Designing a nanobody against a Flavobacterium GLPGLI family protein

The starting design is a 113-residue nanobody, modelled with its CDR2 lying along an exposed strand of the target, a GLPGLI family protein from Flavobacterium. All structures here, and every verdict on whether binding rises, falls or holds steady, are computed rather than measured.

Target sequence: MKKLLILGLLFLAHYSFSQHIEFLRKNDSIEDPKYRQFIYLTEKTDLANARLIATVKATGELKNVVRLFDKIKSETQKYGANAFKFESFRKLDNATGELILSTFFCEDALFEANVIHIPKNKIFVYGSQDLTENKTQSYKVQGEKYEIGNGQFKVFDVKIGEEIKVSKGGFTGMALWIKRRENEYSTFLSFSGIGMTGIGIGPANVGVGVNITTGRITRIEPNLALALLKIYSEQQ

Starting nanobody: QVQLVESGGGLVQPGRSLRLSCAASGYTISGTDMAWYRQAPGKQRELVASIYDDDSLLYADSVKGRFTISRDNGKNTVYLQMNSLKPEDTAVYYCNVEGLKYWGQGTQVTVSS

Numbering is sequential along each chain, with no antibody scheme applied. The nanobody's Leu57, Tyr59 and Asp61 form backbone hydrogen bonds with the target's Trp177, Ala175 and Gly173, respectively. Its Leu47, Tyr52 and Leu58 cover a hydrophobic patch around target Met174 and Leu176, while Asp53, Asp54 and Asp55 face target Arg219 and Arg181. Each design below alters the best nanobody so far, called the parent, and is compared with it.

1. The first design puts asparagine in place of Gly31 and serine in place of Met34, CDR1 residues with no steady hold on the target. Predicted affinity is lower. The model cannot place the variant reliably, and the substitutions' separate effects are unknown.

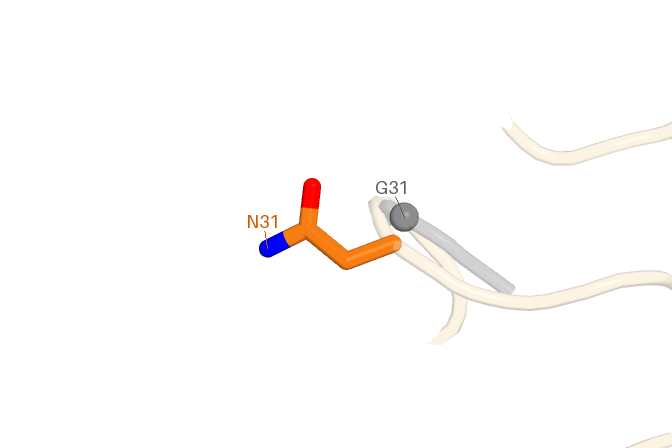
Asparagine in place of Gly31, with no target residue near enough to draw; close-ups show old side chains in gray, new ones in orange and target residues in blue. Each close-up shows one of several predicted models, with close polar atoms joined by dashes; only those that persist from model to model count as bonds in the text.

2. Asparagine in place of the noncontacting Gly31 now appears alone. It is predicted to impair binding, again without a dependable pose. Glycine allows backbone angles that most residues resist, so CDR1 may need that freedom.

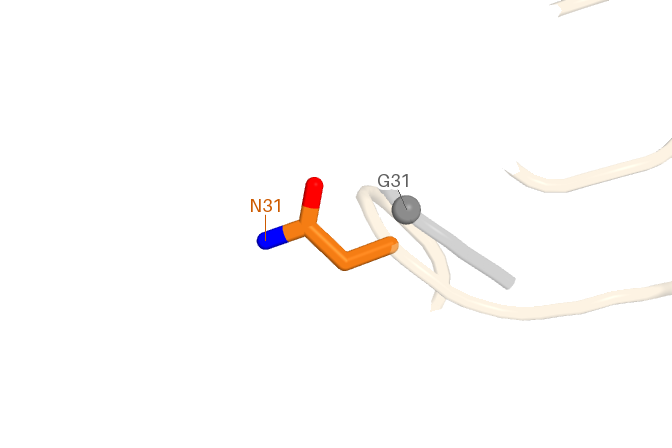
Asparagine in place of Gly31, with no target residue in range.

3. In CDR3, glycine goes in place of Glu98, which has no lasting target contact. The predicted effect is strongly negative. No clear binding mode emerges, and the contacts do not explain why.

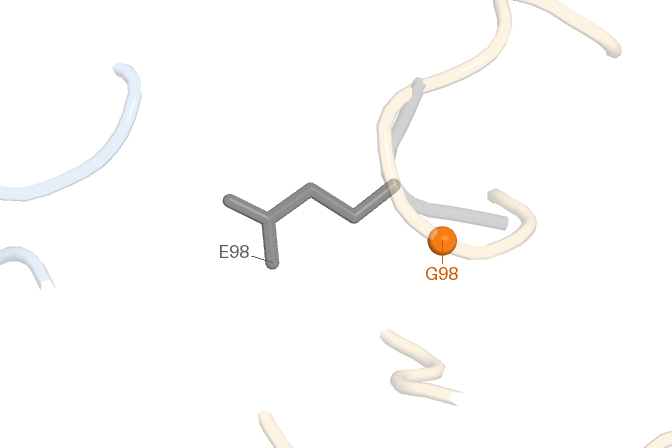
Glycine in place of Glu98, overlaid on the parent's pose, with no target residue nearby.

4. Next door, leucine in place of Gly99 adds hydrophobic bulk at another CDR3 position without steady contacts. Predicted binding is sharply reduced and the placement is uncertain. A branched, oily side chain may suit this short loop poorly.

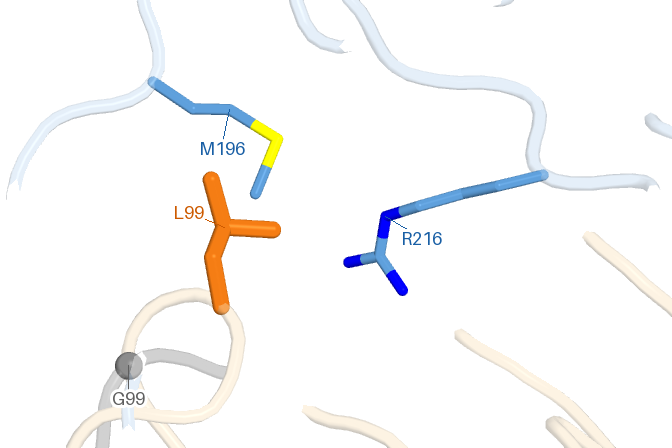
Leucine in place of Gly99, with target Met196 and Arg216.

5. This design has isoleucine in place of Lys101, a CDR3 residue that only grazes target Asn205. It underperforms badly in silico and finds no convincing pose. So faint a contact hardly accounts for the loss.

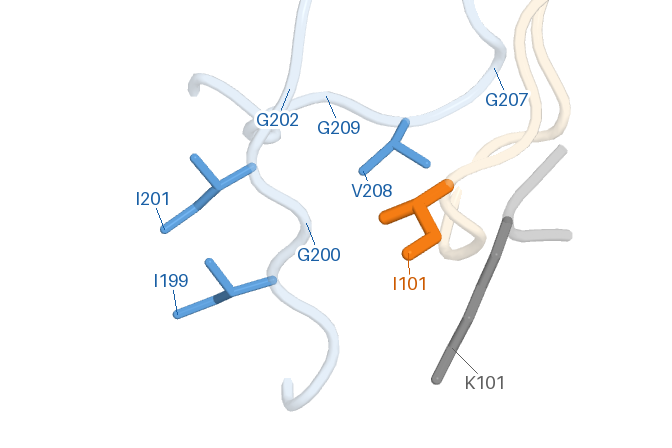
Isoleucine in place of Lys101, with target Ile199, Ile201 and Val208.

6. Valine in place of Ile29, a noncontacting CDR1 residue, comes with glutamate in place of Asp53, which forms a salt bridge from CDR2 to target Arg219. Predicted affinity falls, and the pose is unresolved. Both substitutions are conservative, and neither can be singled out.

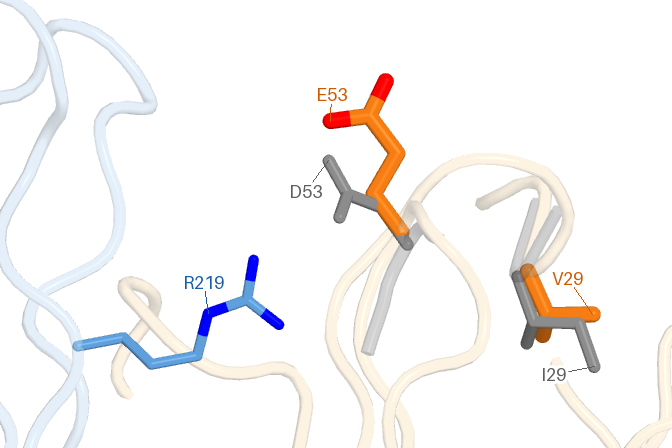
Glutamate in place of Asp53 and valine in place of Ile29, with target Arg219.

7. Proline goes in place of Leu57, whose backbone hydrogen-bonds to that of target Trp177. This is predicted to impair binding severely, leaving no trustworthy pose. Proline lacks an amide hydrogen and restricts the backbone, so it probably disrupts the pairing with the target strand.

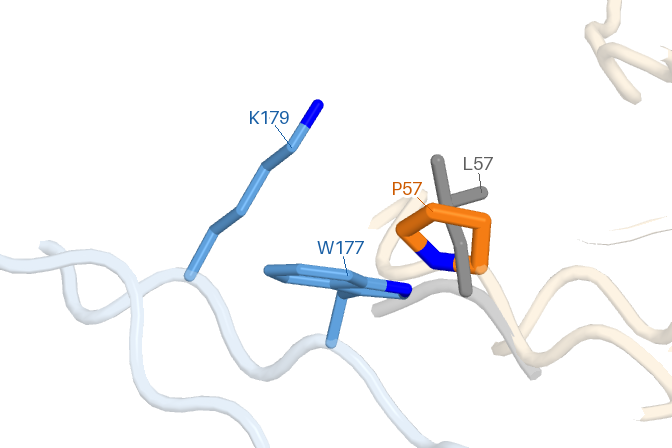
Proline in place of Leu57, overlaid on the parent's pose, with target Trp177 and Lys179.

8. Valine in place of Ile29 is combined with glycine in place of Glu98; neither original residue steadily touches the target. Predicted binding is greatly reduced, with no settled pose. The result resembles that of Gly98 alone, so it reveals little about valine.

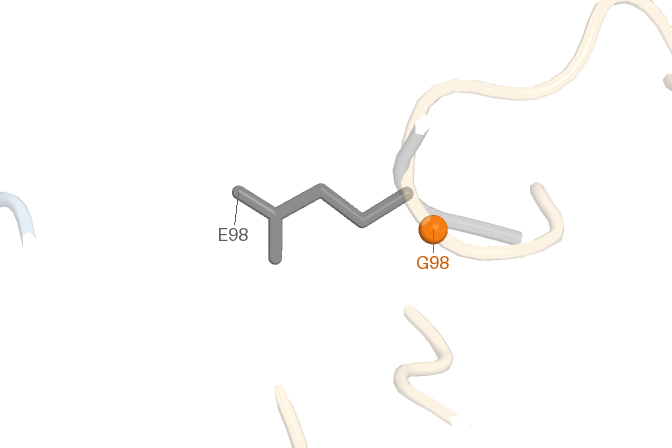
Glycine in place of Glu98, with no target residue close enough to show.

9. Histidine goes in place of both Asp53, the partner of target Arg219, and Leu58, which rests against target Met174, Leu176 and Ile217. Predicted affinity is far lower, and the model loses track of the pose. Removing a negative charge could be costly, as could putting a polar ring on a hydrophobic patch.

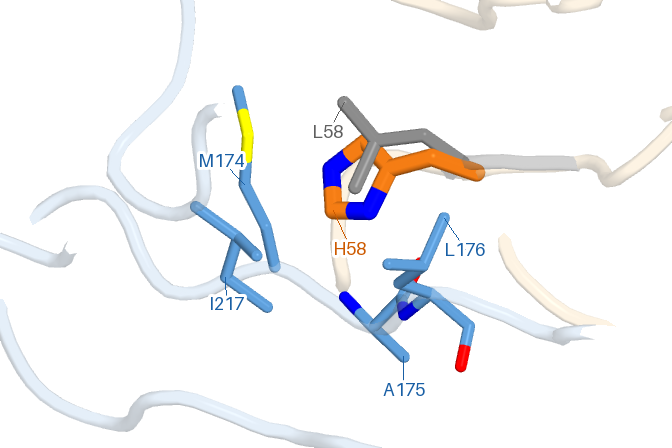
Histidine in place of Leu58, overlaid on the parent's pose, with target Met174, Leu176 and Ile217.

10. Histidine in place of Lys101 revisits the position that brushes target Asn205. The predicted effect is heavily negative, with no reliable placement. Since isoleucine fares similarly, lysine's charge or flexibility may matter in ways the contacts do not show.

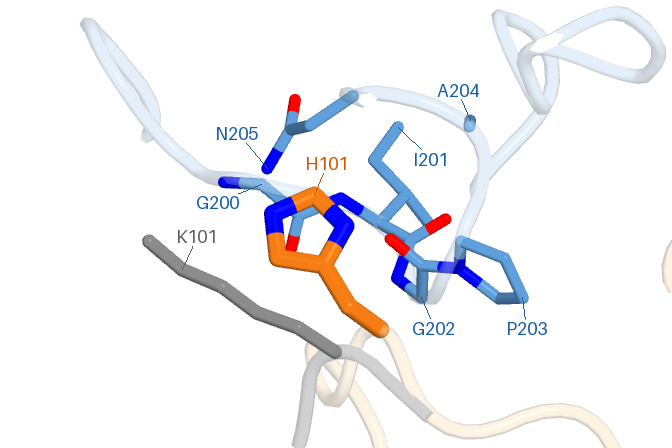
Histidine in place of Lys101, overlaid on the parent's pose, with target residues Gly200 to Asn205.

11. Glycine in place of Glu98 is paired with asparagine in place of Gly99, both at CDR3 positions lacking steady contacts. The design outperforms the parent in silico and takes over that role. Neither new residue engages the target consistently. Comparison with design 3 shows that Asn99 turns the Gly98 loss into a predicted gain, perhaps because glycine and asparagine together accommodate a tight turn. Asn99 alone is untested.

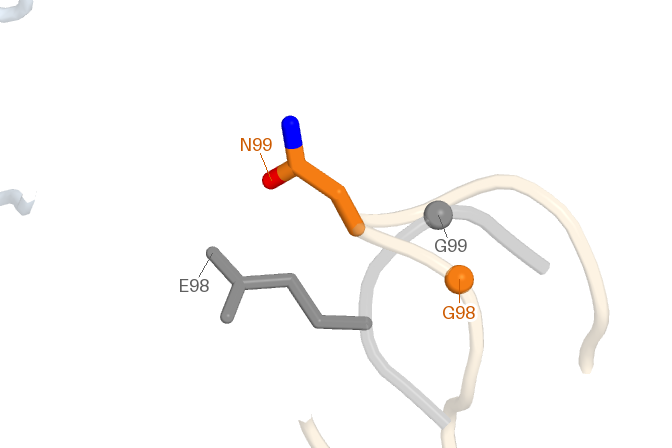
Glycine in place of Glu98 and asparagine in place of Gly99, with no target residue in range.

12. Serine goes in place of Asp55, which forms a salt bridge with target Arg181, and histidine in place of Leu58, which covers target Met174, Leu176 and Ile217. Predicted binding drops steeply, and no firm pose remains. As in design 9, a charge and a hydrophobic side chain go together, and either loss could be responsible.

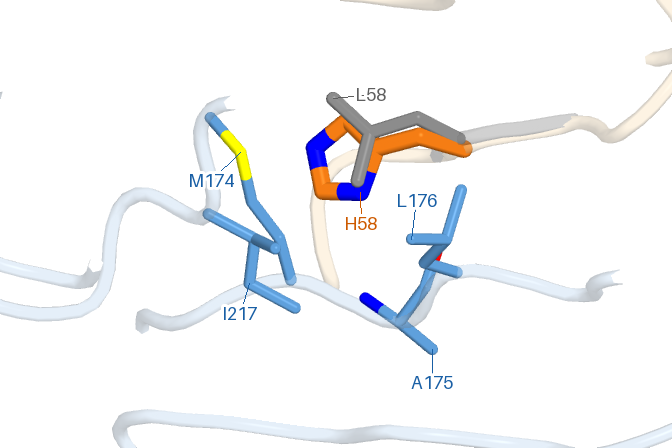
Histidine in place of Leu58, overlaid on the parent's pose, with target Met174, Ala175, Leu176 and Ile217.

13. Serine in place of Met34, which makes no steady target contact, is tried by itself. Predicted binding is improved, and this design becomes the parent. Ser34 gains no steady contact, but the nanobody's framework residues Tyr37 and Arg45 now lean on target Ile212, and Arg45 pairs its backbone with target Thr213. The smaller side chain may subtly reshape that face of the nanobody. Design 1 also contained Ser34, but with Asn31 and the original CDR3.

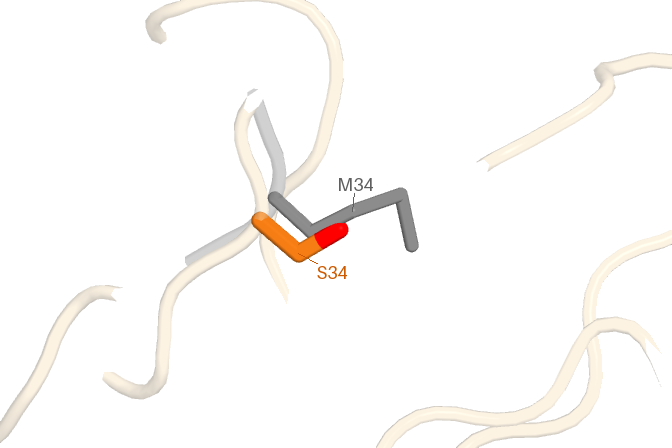
Serine in place of Met34, with no target residue near enough to draw.

14. Glutamate in place of Asp53 lengthens the side chain that forms a salt bridge with target Arg219. Predicted affinity is higher, so the substitution joins the parent. Glu53 has no steady target contact, while the nanobody's Ser56 gains hydrogen bonds to target Arg219 and the backbone of target Lys179. The benefit probably comes from a local rearrangement of CDR2. Design 6 differed in carrying Val29 and using an earlier parent.

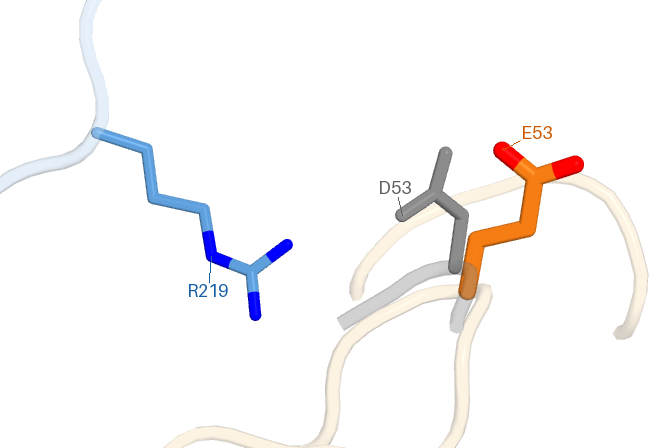
Glutamate in place of Asp53, with target Arg219.

15. Arginine goes in place of Ser56, the CDR2 residue hydrogen-bonded to target Arg219 and the Lys179 backbone. The design falls far short of the parent in silico and has no credible pose. A long, positive side chain likely meets both crowding and repulsion here.

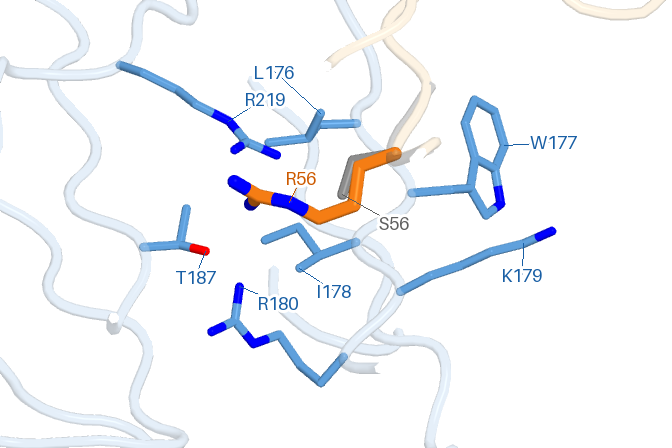
Arginine in place of Ser56, overlaid on the parent's pose, with target Ile178, Lys179, Arg180 and Arg219.

16. Threonine in place of Ser56 adds a methyl group to that same partner of target Lys179 and Arg219. The predicted effect is strongly negative. Thr56 nestles against target Leu176 and Ile178, and the nanobody's Glu53 forms a salt bridge with Arg219, but serine's hydrogen bonds are gone. Even slight extra bulk seems to displace the hydroxyl, and the new contacts apparently cannot compensate.

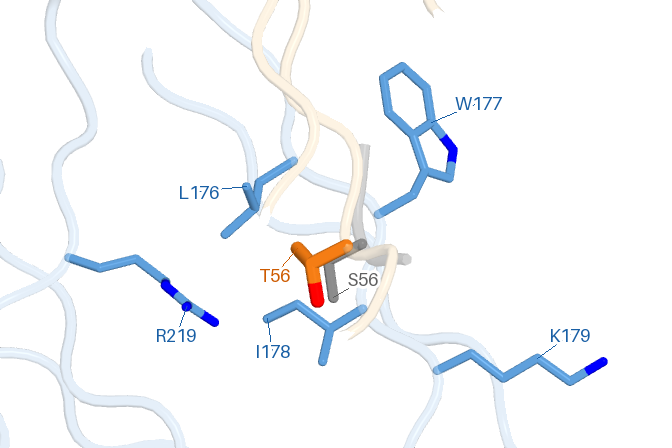
Threonine in place of Ser56, with target Leu176, Ile178, Lys179 and Arg219.

17. Leucine in place of Asp55 removes the charge facing target Arg181, while tyrosine in place of Leu58 sets a larger ring at target Met174, Leu176 and Ile217. Predicted affinity is much lower, and the binding mode is unclear. The lost salt bridge, a poor fit for tyrosine, or both may be to blame.

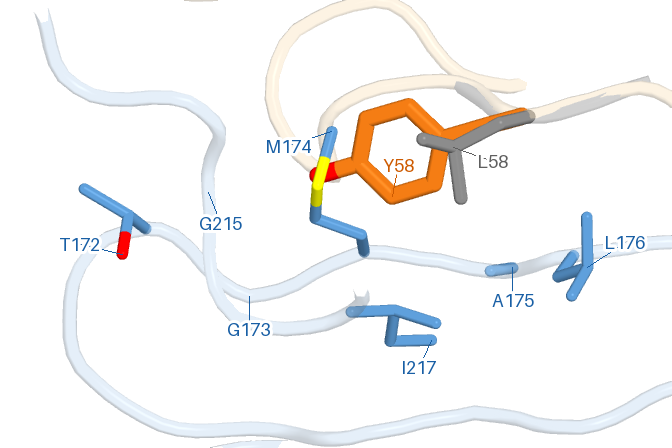
Tyrosine in place of Leu58, overlaid on the parent's pose, with target Met174, Leu176 and Ile217.

The best overall is design 14, which carries Ser34, Glu53, Gly98 and Asn99. Its predicted binding is far better than the starting design's, although the modelled interface is only moderately certain. None of these new residues steadily touches the target, which suggests that they act indirectly.

Final nanobody: QVQLVESGGGLVQPGRSLRLSCAASGYTISGTDSAWYRQAPGKQRELVASIYEDDSLLYADSVKGRFTISRDNGKNTVYLQMNSLKPEDTAVYYCNVGNLKYWGQGTQVTVSS

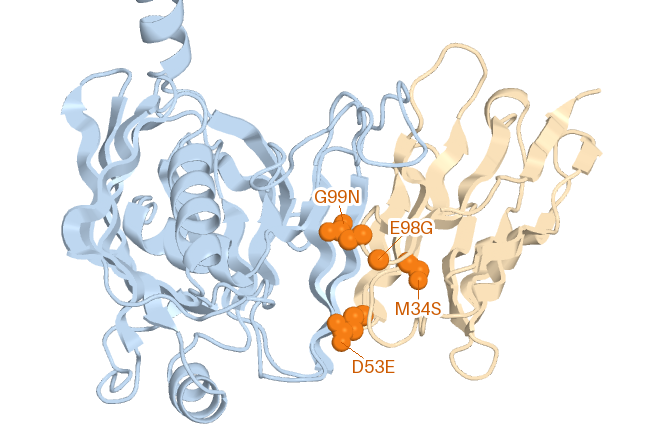
The final complex, with the target in pale blue, the nanobody in pale orange and the substituted side chains as orange spheres.

For this target, the predictions favor a binder that pairs its backbone with the stretch from Gly173 to Trp177, through nanobody positions 57, 59 and 61, with no proline at 57. Hydrophobic side chains at nanobody positions 47, 52 and 58 cover the target's Met174, Leu176 and Ile217 patch, and Tyr59 lies against target Trp177. The nanobody's Asp54 and Asp55 supply negative charge for target Arg180, Arg219 and Arg181. Leu58 and Asp55 look worth keeping, though they were only ever replaced alongside other substitutions. Position 56 favors serine's small hydroxyl side chain over threonine or arginine.

A second modelled surface grips the target loop from Val210 to Thr214, using the nanobody's framework backbone at Arg45 and Leu47 and placing Tyr37, Arg45 and Trp103 against target Ile212. Elsewhere in the nanobody, the predictions favor keeping Gly31 and Lys101, adopting Ser34 and Glu53 in this background, avoiding leucine at 99, and introducing Gly98 only together with Asn99.